Antibody variants against an Spx/MgsR family regulatory protein

The target was an Spx/MgsR family RNA polymerase-binding regulatory protein from Cyclobacteriaceae, possibly a single domain of it, and the binder was an antibody Fv. Every structure and outcome here was computed, and no binding was measured.

Target sequence: MKKLSVFGIKNCNTMKKTFDFLNENNIPYQFIDYKKQAPDVALLEKFLEKVSLESLINKKGTTYKKLNEEDKQKMESENSALNMLSSNSSMIKRPIIEFPNGDLVLGFEPEKILSKVV

Starting antibody: VH: QVQLKQSGPGLVQPSQSLSITCTVSGFSLTDADIHWVRQSPGKGLEWLGVIEYDGDKYYNTPFTSRLSINKDNSKSQVFFKMNSLQSNDTAIYYCARTIEIAQRGLGYWGQGTLVTVSA VL: DILLTQSPVILSVSPGERVSFSCRASQSIKKKVHWYQQRTNGSPRLLIKYRSNLVDGIPSRFSGSGSGTDFTLSINSVESEDIADYYCQQSDSFPLTFGAGTKLELK

A model of the two together, with the target as the first chain:
């Protein structure tokens, strides 16, 4: 079985749930730590071929909430948002799970994950 | 292809320090967590600590004052040092790796280093 | 620390028999139990991870079951190469802890 790619950060409750689920269900993956390998614009553009910009942004964290109104407006457009996300990986949704066929699951969605691991 | 090879001291005097080098191949230390486990007739298998892919460290409580785990990612080496050895520290010492970073089952083991602390 | 209690201390069986190894945790560890085989003079060998997941290269005669605090490793038809010590290990929390082991021997 080919490995999934799991993007995110290690010190997060949602990531812990994701790893526990994958491990307990024997689903092979590699973990790509945002803090070790920050997503560049090219990777984010690849994600946007499959998902909306809105779904890619983590608006719940303090980094997003501390943005001024000018910067929040920049997050509404793809070109300016990608540069901000690549520089501030805490604002990128986590986990992002990329399947071998290129499909994505954003967030911890166990039923969606199971449906895509045949 | 994944290998963990341990250096071998052997006989250690009481109150001396133990140093073991675990040299890895087939993977990068920036992609793996390396655990240390010892085995003795009296206490069986005993987890000592871990150095994670990113350098974070956790030690088992009885060893926190005398155990130091470090690594050099570029040399593919993990360094285990334990101070103030006593006779009950006589054991086989292992370095071991999980199959994936976010797992805690130990899928790859070094060959072990027998350490005897003389009387 | 989570205590793991393995029983029995020794299992004596004939080739071809089914055997089971018991591991009990002092508190729930959910599915976070791992099983190891150790032959004389060898390093531990991971057999089963996360209760029931067979590690690549391990024969299908090995299986794991249980949940919460009670876990079982089974060999459905023992072979002579299975003569070893068997250990459970929990990973629900640090420190990682191991059981004292069960020795499998042939009659």
């Amino acid at each position: 079985m080919k490995k999934l790619s799991v993007f995110g950060i290690k010190n997060c409750n949602t990531m812990k749930k994701t790893f526990d689920f994958l491990n307990e269900n024997n689903i092979p993956y590699q973990f790509i730590d945002y803090k070790k390998q920050a997503p560049d614009v090219a990777l984010l553009e690849k994600f946007l071929e499959k998902v909306s910009l809105e779904s890619l942004i983590n608006k719940k964290g303090t980094t997003y909430k501390k943005l001024n109104e000018e910067d929040k407006q920049k997050m509404e457009s793809e070109n300016s948002a990608l540069n901000m996300l690549s520089s501030n990986s805490s604002m990128i949704k986590r986990p992002i799970i990329e399947f071998p066929n290129g499909d994505l699951v954003l967030g911890f969605e166990p039923e969606k994950i199971l449906s895509k691991v045949v | 292809q994944v290998q963990l090879k341990q250096s071998g001291p052997g006989l250690v005097q009481p109150s001396q320090s133990l140093s073991i080098t675990c040299t890895v191949s087939g993977f990068s230390l920036t992609d793996a967590d390396i655990h240390w486990v010892r085995q003795s007739p009296g206490k069986g298998l005993e987890w000592l600590g871990v150095i994670e892919y990113d350098g974070d460290k956790y030690y088992n409580t009885p060893f926190t004052s005398r155990l130091s785990i470090n690594k050099d990612n570029s040399k593919s080496q993990v360094f285990f040092k334990m101070n103030s050895l006593q006779s009950n520290d006589t054991a086989i010492y292992y370095c071991a790796r999980t199959i994936e970073i976010a797992q805690r089952g130990l899928g790859y083991w070094g060959q072990g280093t027998l350490v005897t602390v003389s009387a | 620390d989570i205590l793991l209690t393995q029983s029995p201390v020794i299992l004596s069986v004939s080739p071809g028999e089914r055997v089971s190894f018991s591991c009990r945790a002092s508190q729930s560890i959910k599915k976070k139990v791992h099983w190891y085989q150790q032959r004389t003079n060898g390093s531990p060998r991971l057999l089963i991870k996360y209760r029931s997941n067979l590690v690549d290269g391990i024969p299908s005669r090995f299986s794991g079951s249980g949940s919460g605090t009670d876990f079982t490793l089974s060999i459905n038809s023992v072979e002579s190469e299975d003569i070893a010590d068997y250990y459970c290990q929990q990973s629900d929390s640090f420190p990682l802890t191991f059981g004292a082991g069960t020795k499998l021997e042939l009659k």

Numbering runs sequentially along each chain, without an antibody numbering scheme. The target site combined a helical stretch (Phe19, Asp20, Asn23, Glu24, Asn25), a strand (Tyr29, Phe31, Asp33) and loop residues (Lys10, Asn11, Asn26, Ile27, Pro28, Lys36). In the starting model, CDR-H1 met Lys36, CDR-H2 surrounded Lys10, CDR-H3 lay against Phe19, Asn23 and Tyr29, and the light chain covered the helix. This design served as the first lead.

The first variant, heavy-chain Tyr53→Ile, Asp56→Trp and Gln103→Val, was strongly disfavored by the calculation. Tyr53 had rested against target Lys10 and hydrogen-bonded to target Asp33, Asp56 had formed a salt bridge with Lys10, and Gln103 had hydrogen-bonded to target Asn23. None of the hydrophobic replacements could reproduce those polar bonds, a plausible reason why the variant could not be placed reliably on the target.

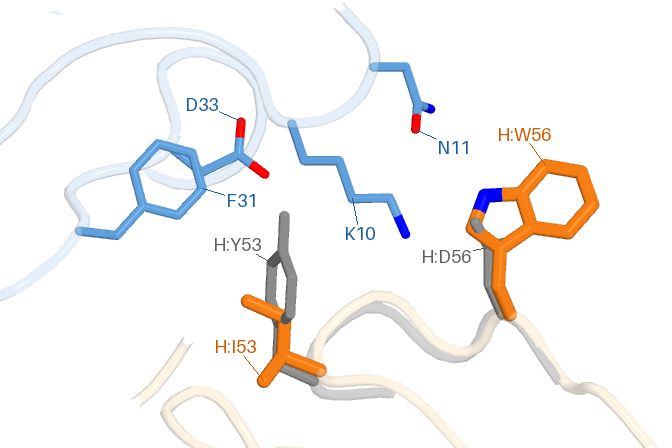
Heavy-chain Tyr53→Ile and Asp56→Trp are overlaid on the earlier pose near target Lys10, Asn11, Phe31 and Asp33, with old side chains gray, new ones orange and target residues blue. The close-ups each come from a single predicted structure, whose polar contacts are dashed; only those that persist from model to model count as bonds in the text.

Pairing heavy-chain Glu52→Asp with light-chain Asn53→Arg was also strongly disfavored, and left the binding geometry uncertain. Glu52 had made a salt bridge with target Lys10, which the shorter aspartate may have struggled to reach. Asn53 had hydrogen-bonded to the backbone of target Asn23 and Glu24 and leaned on Asn26, a close fit that might not accommodate arginine. Either mutation could have been responsible.

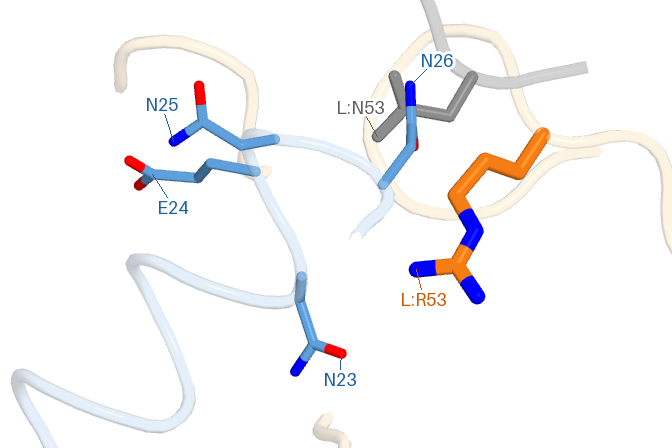
Light-chain Asn53→Arg is shown with target Asn23, Glu24, Asn25 and Asn26.

Heavy-chain Asp31→Pro and Asp54→Asn together scored as strongly disfavored. Asp31 had paired with target Lys36, and Asp54 with target Lys10. Neutralizing position 54 should have relieved repulsion from the nearby target Asp33, but the variant gave up the charge behind each salt bridge, and proline may have distorted CDR-H1. No dependable model of the complex emerged.

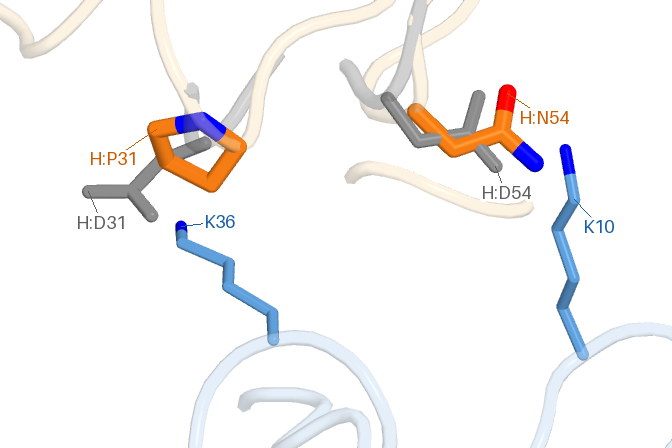
Heavy-chain Asp54→Asn and Asp31→Pro are superimposed on the earlier pose beside target Lys10 and Lys36.

In CDR-H3, heavy-chain Ile101→Val with Ala102→Gln was strongly favored by the calculation and became the current lead. Ile101 had only grazed target Phe31, and valine made no consistent contact. Gln102 kept alanine's contacts with target Phe19 and Tyr29 and its backbone hydrogen bond to Asn23, while extending to Phe31. The longer side chain probably covered this aromatic patch better, although its effect was not separated from that of the valine.

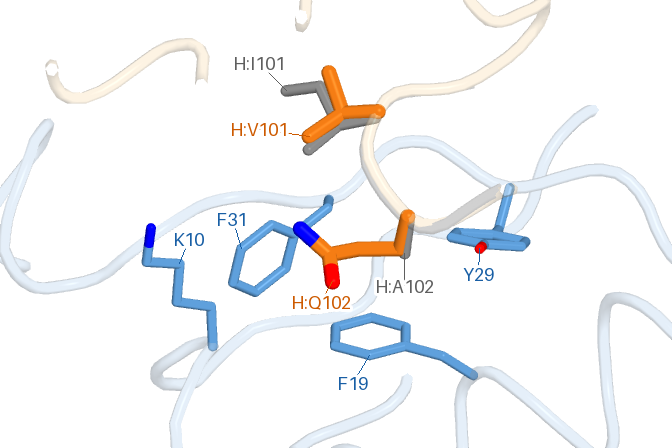
Heavy-chain Ala102→Gln and Ile101→Val appear with target Lys10, Phe19, Tyr29 and Phe31.

Built on that lead, heavy-chain Tyr53→Arg plus light-chain Lys32→Ser was strongly disfavored. Arginine replaced the ring lying against target Lys10 and Asp33, and although it might have paired with the aspartate, it also brought positive charge toward the lysine. Serine could not maintain the salt bridge from Lys32 to target Asp20. With both sides of the interface altered, the antibody had no well-defined placement.

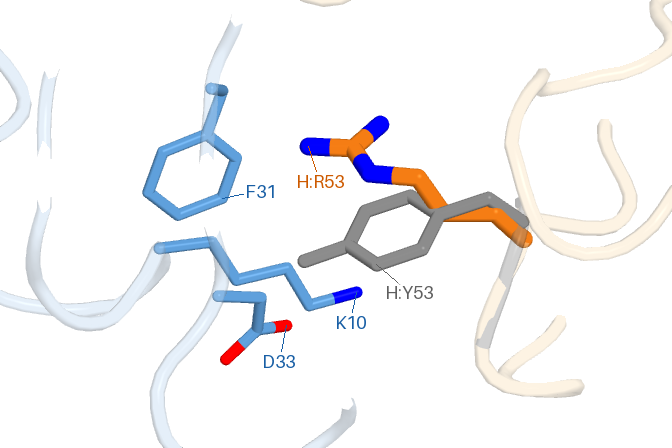
Heavy-chain Tyr53→Arg is laid over the earlier pose with target Lys10, Phe31 and Asp33.

The calculation favored the next variant, heavy-chain Glu100→Gln and Gly107→Ala with light-chain Asn53→Gln, and all three mutations were carried forward. Position 100 exchanged a salt bridge with target Lys3 for contact with Tyr29. Light-chain Gln53 preserved the backbone hydrogen bonds to target Asn23 and Glu24 and the contact with Asn26, while position 107 stayed clear of the target.

Neighboring contacts shifted too. Heavy-chain Tyr53 reached target Phe31, heavy-chain Asp56 settled against Lys10, and light-chain Lys32 against Asp20, whereas heavy-chain Gln102 drew away from Tyr29 and Phe31. The gain may have reflected this overall reseating, and could not be assigned to one mutation.

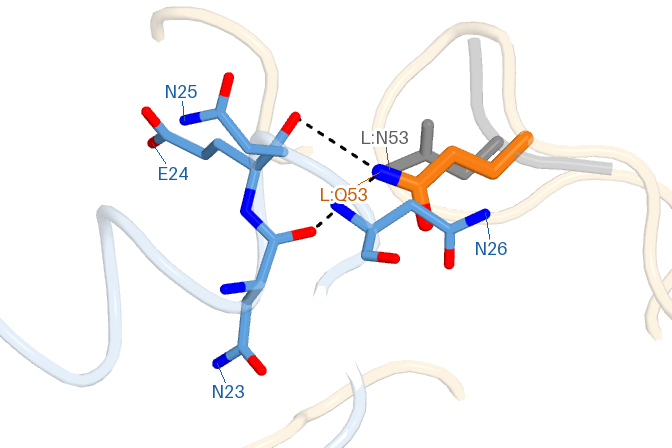
Light-chain Asn53→Gln is drawn beside target Asn23, Glu24, Asn25 and Asn26.

Heavy-chain Tyr53→His, Asp54→Tyr and Gln100→Leu formed a strongly disfavored combination, for which no trustworthy complex was predicted. In the current lead, Tyr53 touched target Lys10, Phe31, Asp33 and Lys36, a span the smaller histidine was unlikely to cover. Tyrosine at 54 put a bulky neutral ring in place of a salt-bridge partner for Lys10, and leucine replaced the amide resting on target Tyr29.

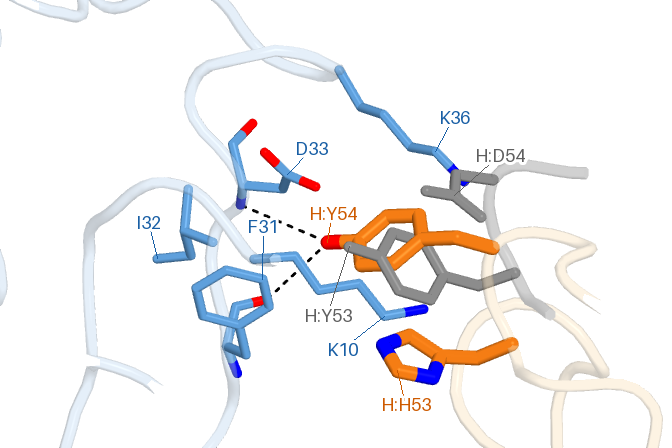
Heavy-chain Asp54→Tyr and Tyr53→His are shown among target Lys10, Phe31, Ile32, Asp33 and Lys36.

A variant carrying heavy-chain Gln100→Thr with light-chain Lys49→Trp and Tyr50→Lys was strongly disfavored as well. Gln100 had lain against target Tyr29, the framework residue Lys49 had hydrogen-bonded to target Asn26, and Tyr50 had covered target Asn23. Threonine offered less reach, tryptophan much more bulk and lysine no flat ring. Its position on the target was unresolved, so these explanations remained tentative.

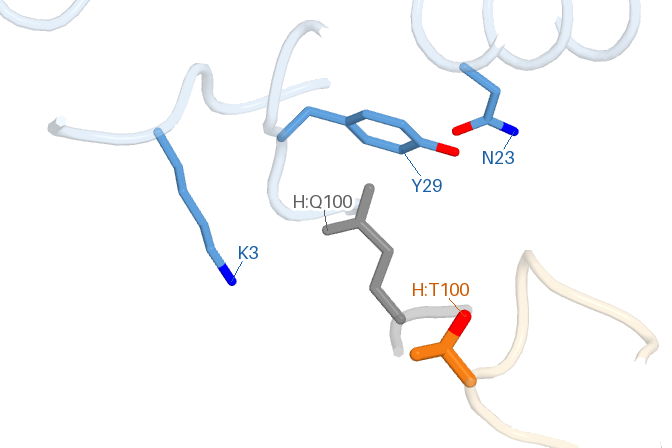
Heavy-chain Gln100→Thr appears with target Lys3, Asn23 and Tyr29.

With heavy-chain Ala32→Tyr, Tyr58→His and Gln100→Leu, the design was strongly disfavored by the calculation. Leu100 only brushed target Tyr29, His58 lost tyrosine's faint contacts with Lys10 and Asn11, and position 32 engaged the target in neither form. Heavy-chain Tyr53 also slipped off Phe31, and Asp56 no longer pressed against Lys10. The large residue at 32 may have displaced neighboring loops, but these modest losses did not fully explain the size of the drop.

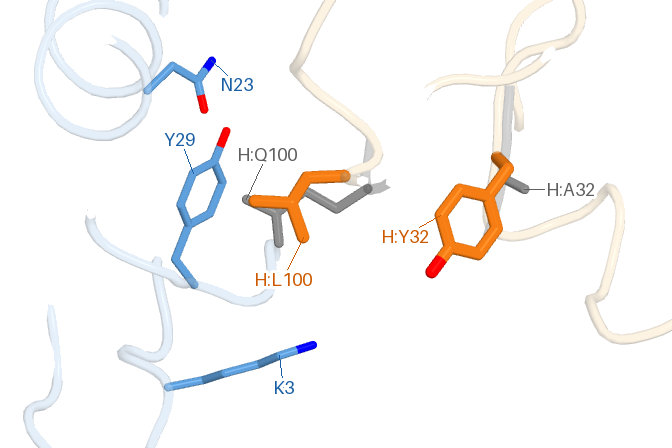
Heavy-chain Gln100→Leu and Ala32→Tyr are shown with target Lys3, Asn23 and Tyr29.

The calculation strongly disfavored heavy-chain Asp54→Thr combined with light-chain Lys31→Ser. Threonine lost the salt bridge to target Lys10, and serine kept little of the lysine's contact with target Glu24. Heavy-chain Asp56 turned from Lys10 to Asn11, and Tyr53 left Phe31. A new salt bridge from the heavy chain's own Asp33 to Lys10, and renewed contact between Gln102 and target Tyr29, evidently did not compensate. This suggested that the acid at 54 helped organize CDR-H2 around the lysine, despite the like charge nearby.

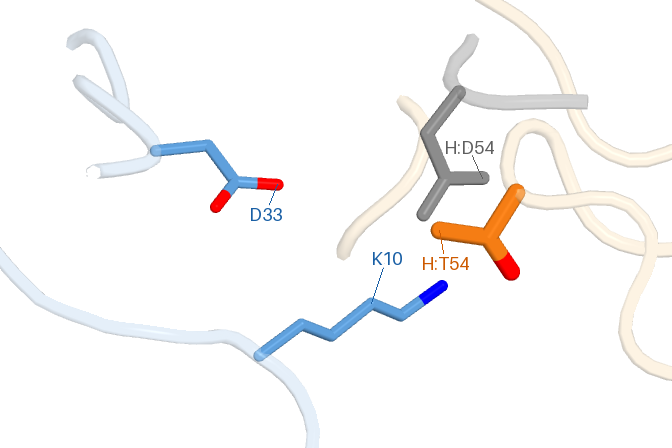
Heavy-chain Asp54→Thr is drawn next to target Lys10 and Asp33.

Heavy-chain Thr30→Val with light-chain Tyr50→Met was neither favored nor disfavored, so the current lead stood. Methionine covered target Asn23 as tyrosine had and also touched Glu24, while heavy-chain Gln100 gained hydrogen bonds to Asn23 and the Ile27 backbone. Against that, heavy-chain positions 30 and 31 lost their bonds to target Lys36, Gln103 lost its hydrogen bond to Asn23, and Asp56 sat less closely against Lys10. Gains and losses apparently balanced.

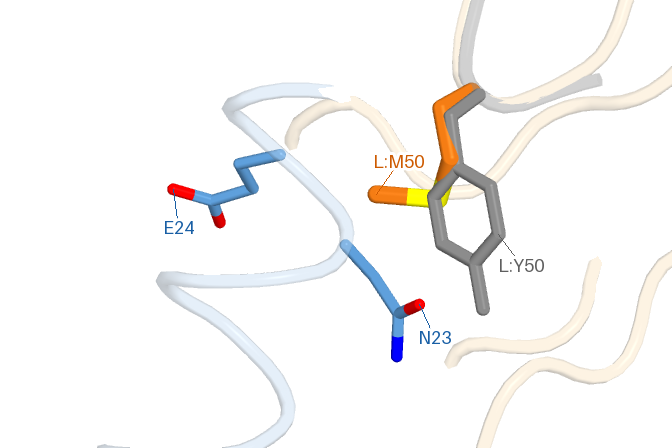
Light-chain Tyr50→Met is shown against target Asn23 and Glu24.

Introducing heavy-chain Tyr53→His and Gln102→Ile with light-chain Tyr50→Leu gave a strongly disfavored variant with no reliable docking arrangement. Histidine again replaced the tyrosine that spanned target Lys10, Phe31, Asp33 and Lys36. Gln102 had touched target Phe19 and bonded through its backbone to Asn23, and a branched isoleucine may have strained that arrangement. Leucine, meanwhile, replaced the ring over Asn23.

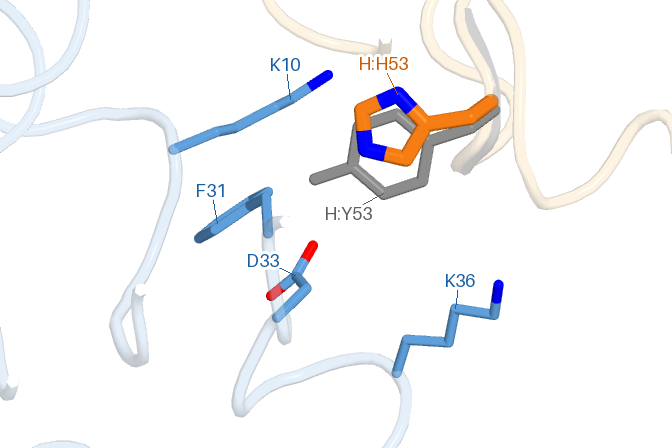
Heavy-chain Tyr53→His is overlaid on the earlier pose with target Lys10, Phe31, Asp33 and Lys36.

Heavy-chain Asp56→Glu and Thr98→Ser were favored by the calculation, and this variant became the current lead. Glutamate lay less closely against target Lys10 but kept the salt bridge and added a hydrogen bond to Asn11, plausibly through its extra methylene. Position 98 made no lasting target contact before or after, though it could have influenced the shape of CDR-H3. In that loop, Gln100 gained hydrogen bonds to target Asn23 and the Ile27 backbone, and Gln102 reached Lys10. The salt bridge from heavy-chain Asp31 to target Lys36 was lost.

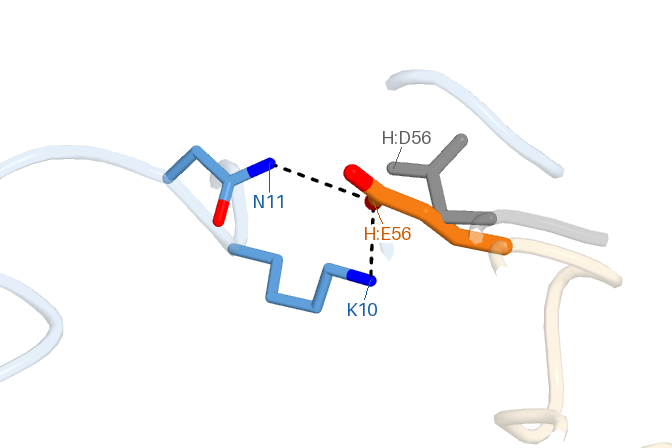
Heavy-chain Asp56→Glu appears beside target Lys10 and Asn11.

The conservative mutations heavy-chain Tyr53→Phe and Val101→Ile, with light-chain Tyr50→Leu, were strongly disfavored. Phenylalanine still touched target Lys10 and Phe31 but, lacking the hydroxyl, lost the hydrogen bond to Asp33, along with contact to Asp33 and Lys36. Ile101 kept the backbone hydrogen bond that valine by then made to Tyr29 and added contact with Phe31, while Leu50 held Asn23 but not Glu24. Heavy-chain Asp54 moved against Lys10, but Thr30 let go of Lys36, and Gln102 of Lys10 and Asn23. The missing hydroxyl was a plausible cause, though it was not tested alone.

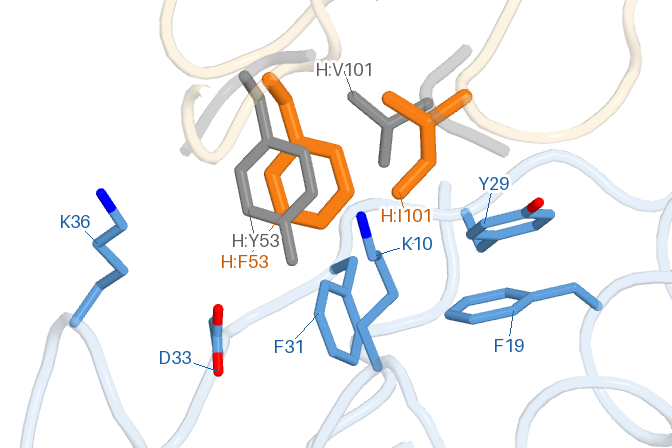
Heavy-chain Tyr53→Phe and Val101→Ile are shown with target Lys10, Phe19, Tyr29, Phe31, Asp33 and Lys36.

For heavy-chain Gly55→Asp with light-chain Ser52→Asn, the calculation showed no real preference, and the current lead was retained. Neither position made sustained contact with the target before or after. An extra acid in CDR-H2 apparently offered little when it did not reach target Lys10.

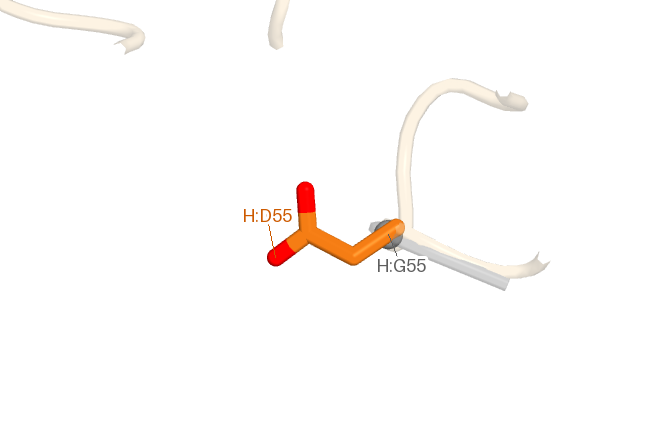
Heavy-chain Gly55→Asp is shown with no target residue close enough to be drawn.

The best design overall carried heavy-chain Asp56→Glu, Thr98→Ser, Glu100→Gln, Ile101→Val, Ala102→Gln and Gly107→Ala, with light-chain Asn53→Gln. It was strongly favored over the starting antibody, and its interface was predicted with confidence.

Final antibody: VH: QVQLKQSGPGLVQPSQSLSITCTVSGFSLTDADIHWVRQSPGKGLEWLGVIEYDGEKYYNTPFTSRLSINKDNSKSQVFFKMNSLQSNDTAIYYCARSIQVQQRGLAYWGQGTLVTVSA VL: DILLTQSPVILSVSPGERVSFSCRASQSIKKKVHWYQQRTNGSPRLLIKYRSQLVDGIPSRFSGSGSGTDFTLSINSVESEDIADYYCQQSDSFPLTFGAGTKLELK

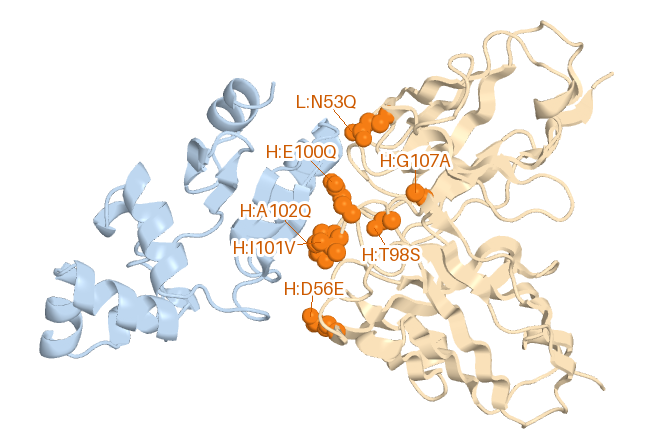
The whole final complex is shown with the target pale blue, the binder pale orange and side chains that differ from the start as orange spheres.

For this target, the predictions favored acids around Lys10, supplied by heavy-chain Glu52, Asp54 and Glu56, the last also reaching Asn11. They favored tyrosine at heavy-chain 53, with its ring against target Lys10 and Phe31 and its hydroxyl available to Asp33. Along target Phe19, Asn23 and Tyr29, they favored long neutral amides at heavy-chain 100, 102 and 103, with Val101 bonding through its backbone to the strand. On the helix side, the preferred design used light-chain Lys32 against Asp20, Lys31 against Glu24, Lys49 against Asn26, and Gln53 against the target backbone. Light-chain 50 covered Asn23 with tyrosine, and methionine appeared to be tolerated there.

Every variant that replaced heavy-chain Tyr53, removed the acid at heavy-chain 54, put leucine or threonine at heavy-chain 100, or swapped light-chain Lys31 or Lys32 for serine was strongly disfavored. Because those mutations always came with others, they were changes to avoid rather than isolated causes. The salt bridges to target Lys3 and Lys36 appeared more expendable, since each was lost in a variant that the calculation favored.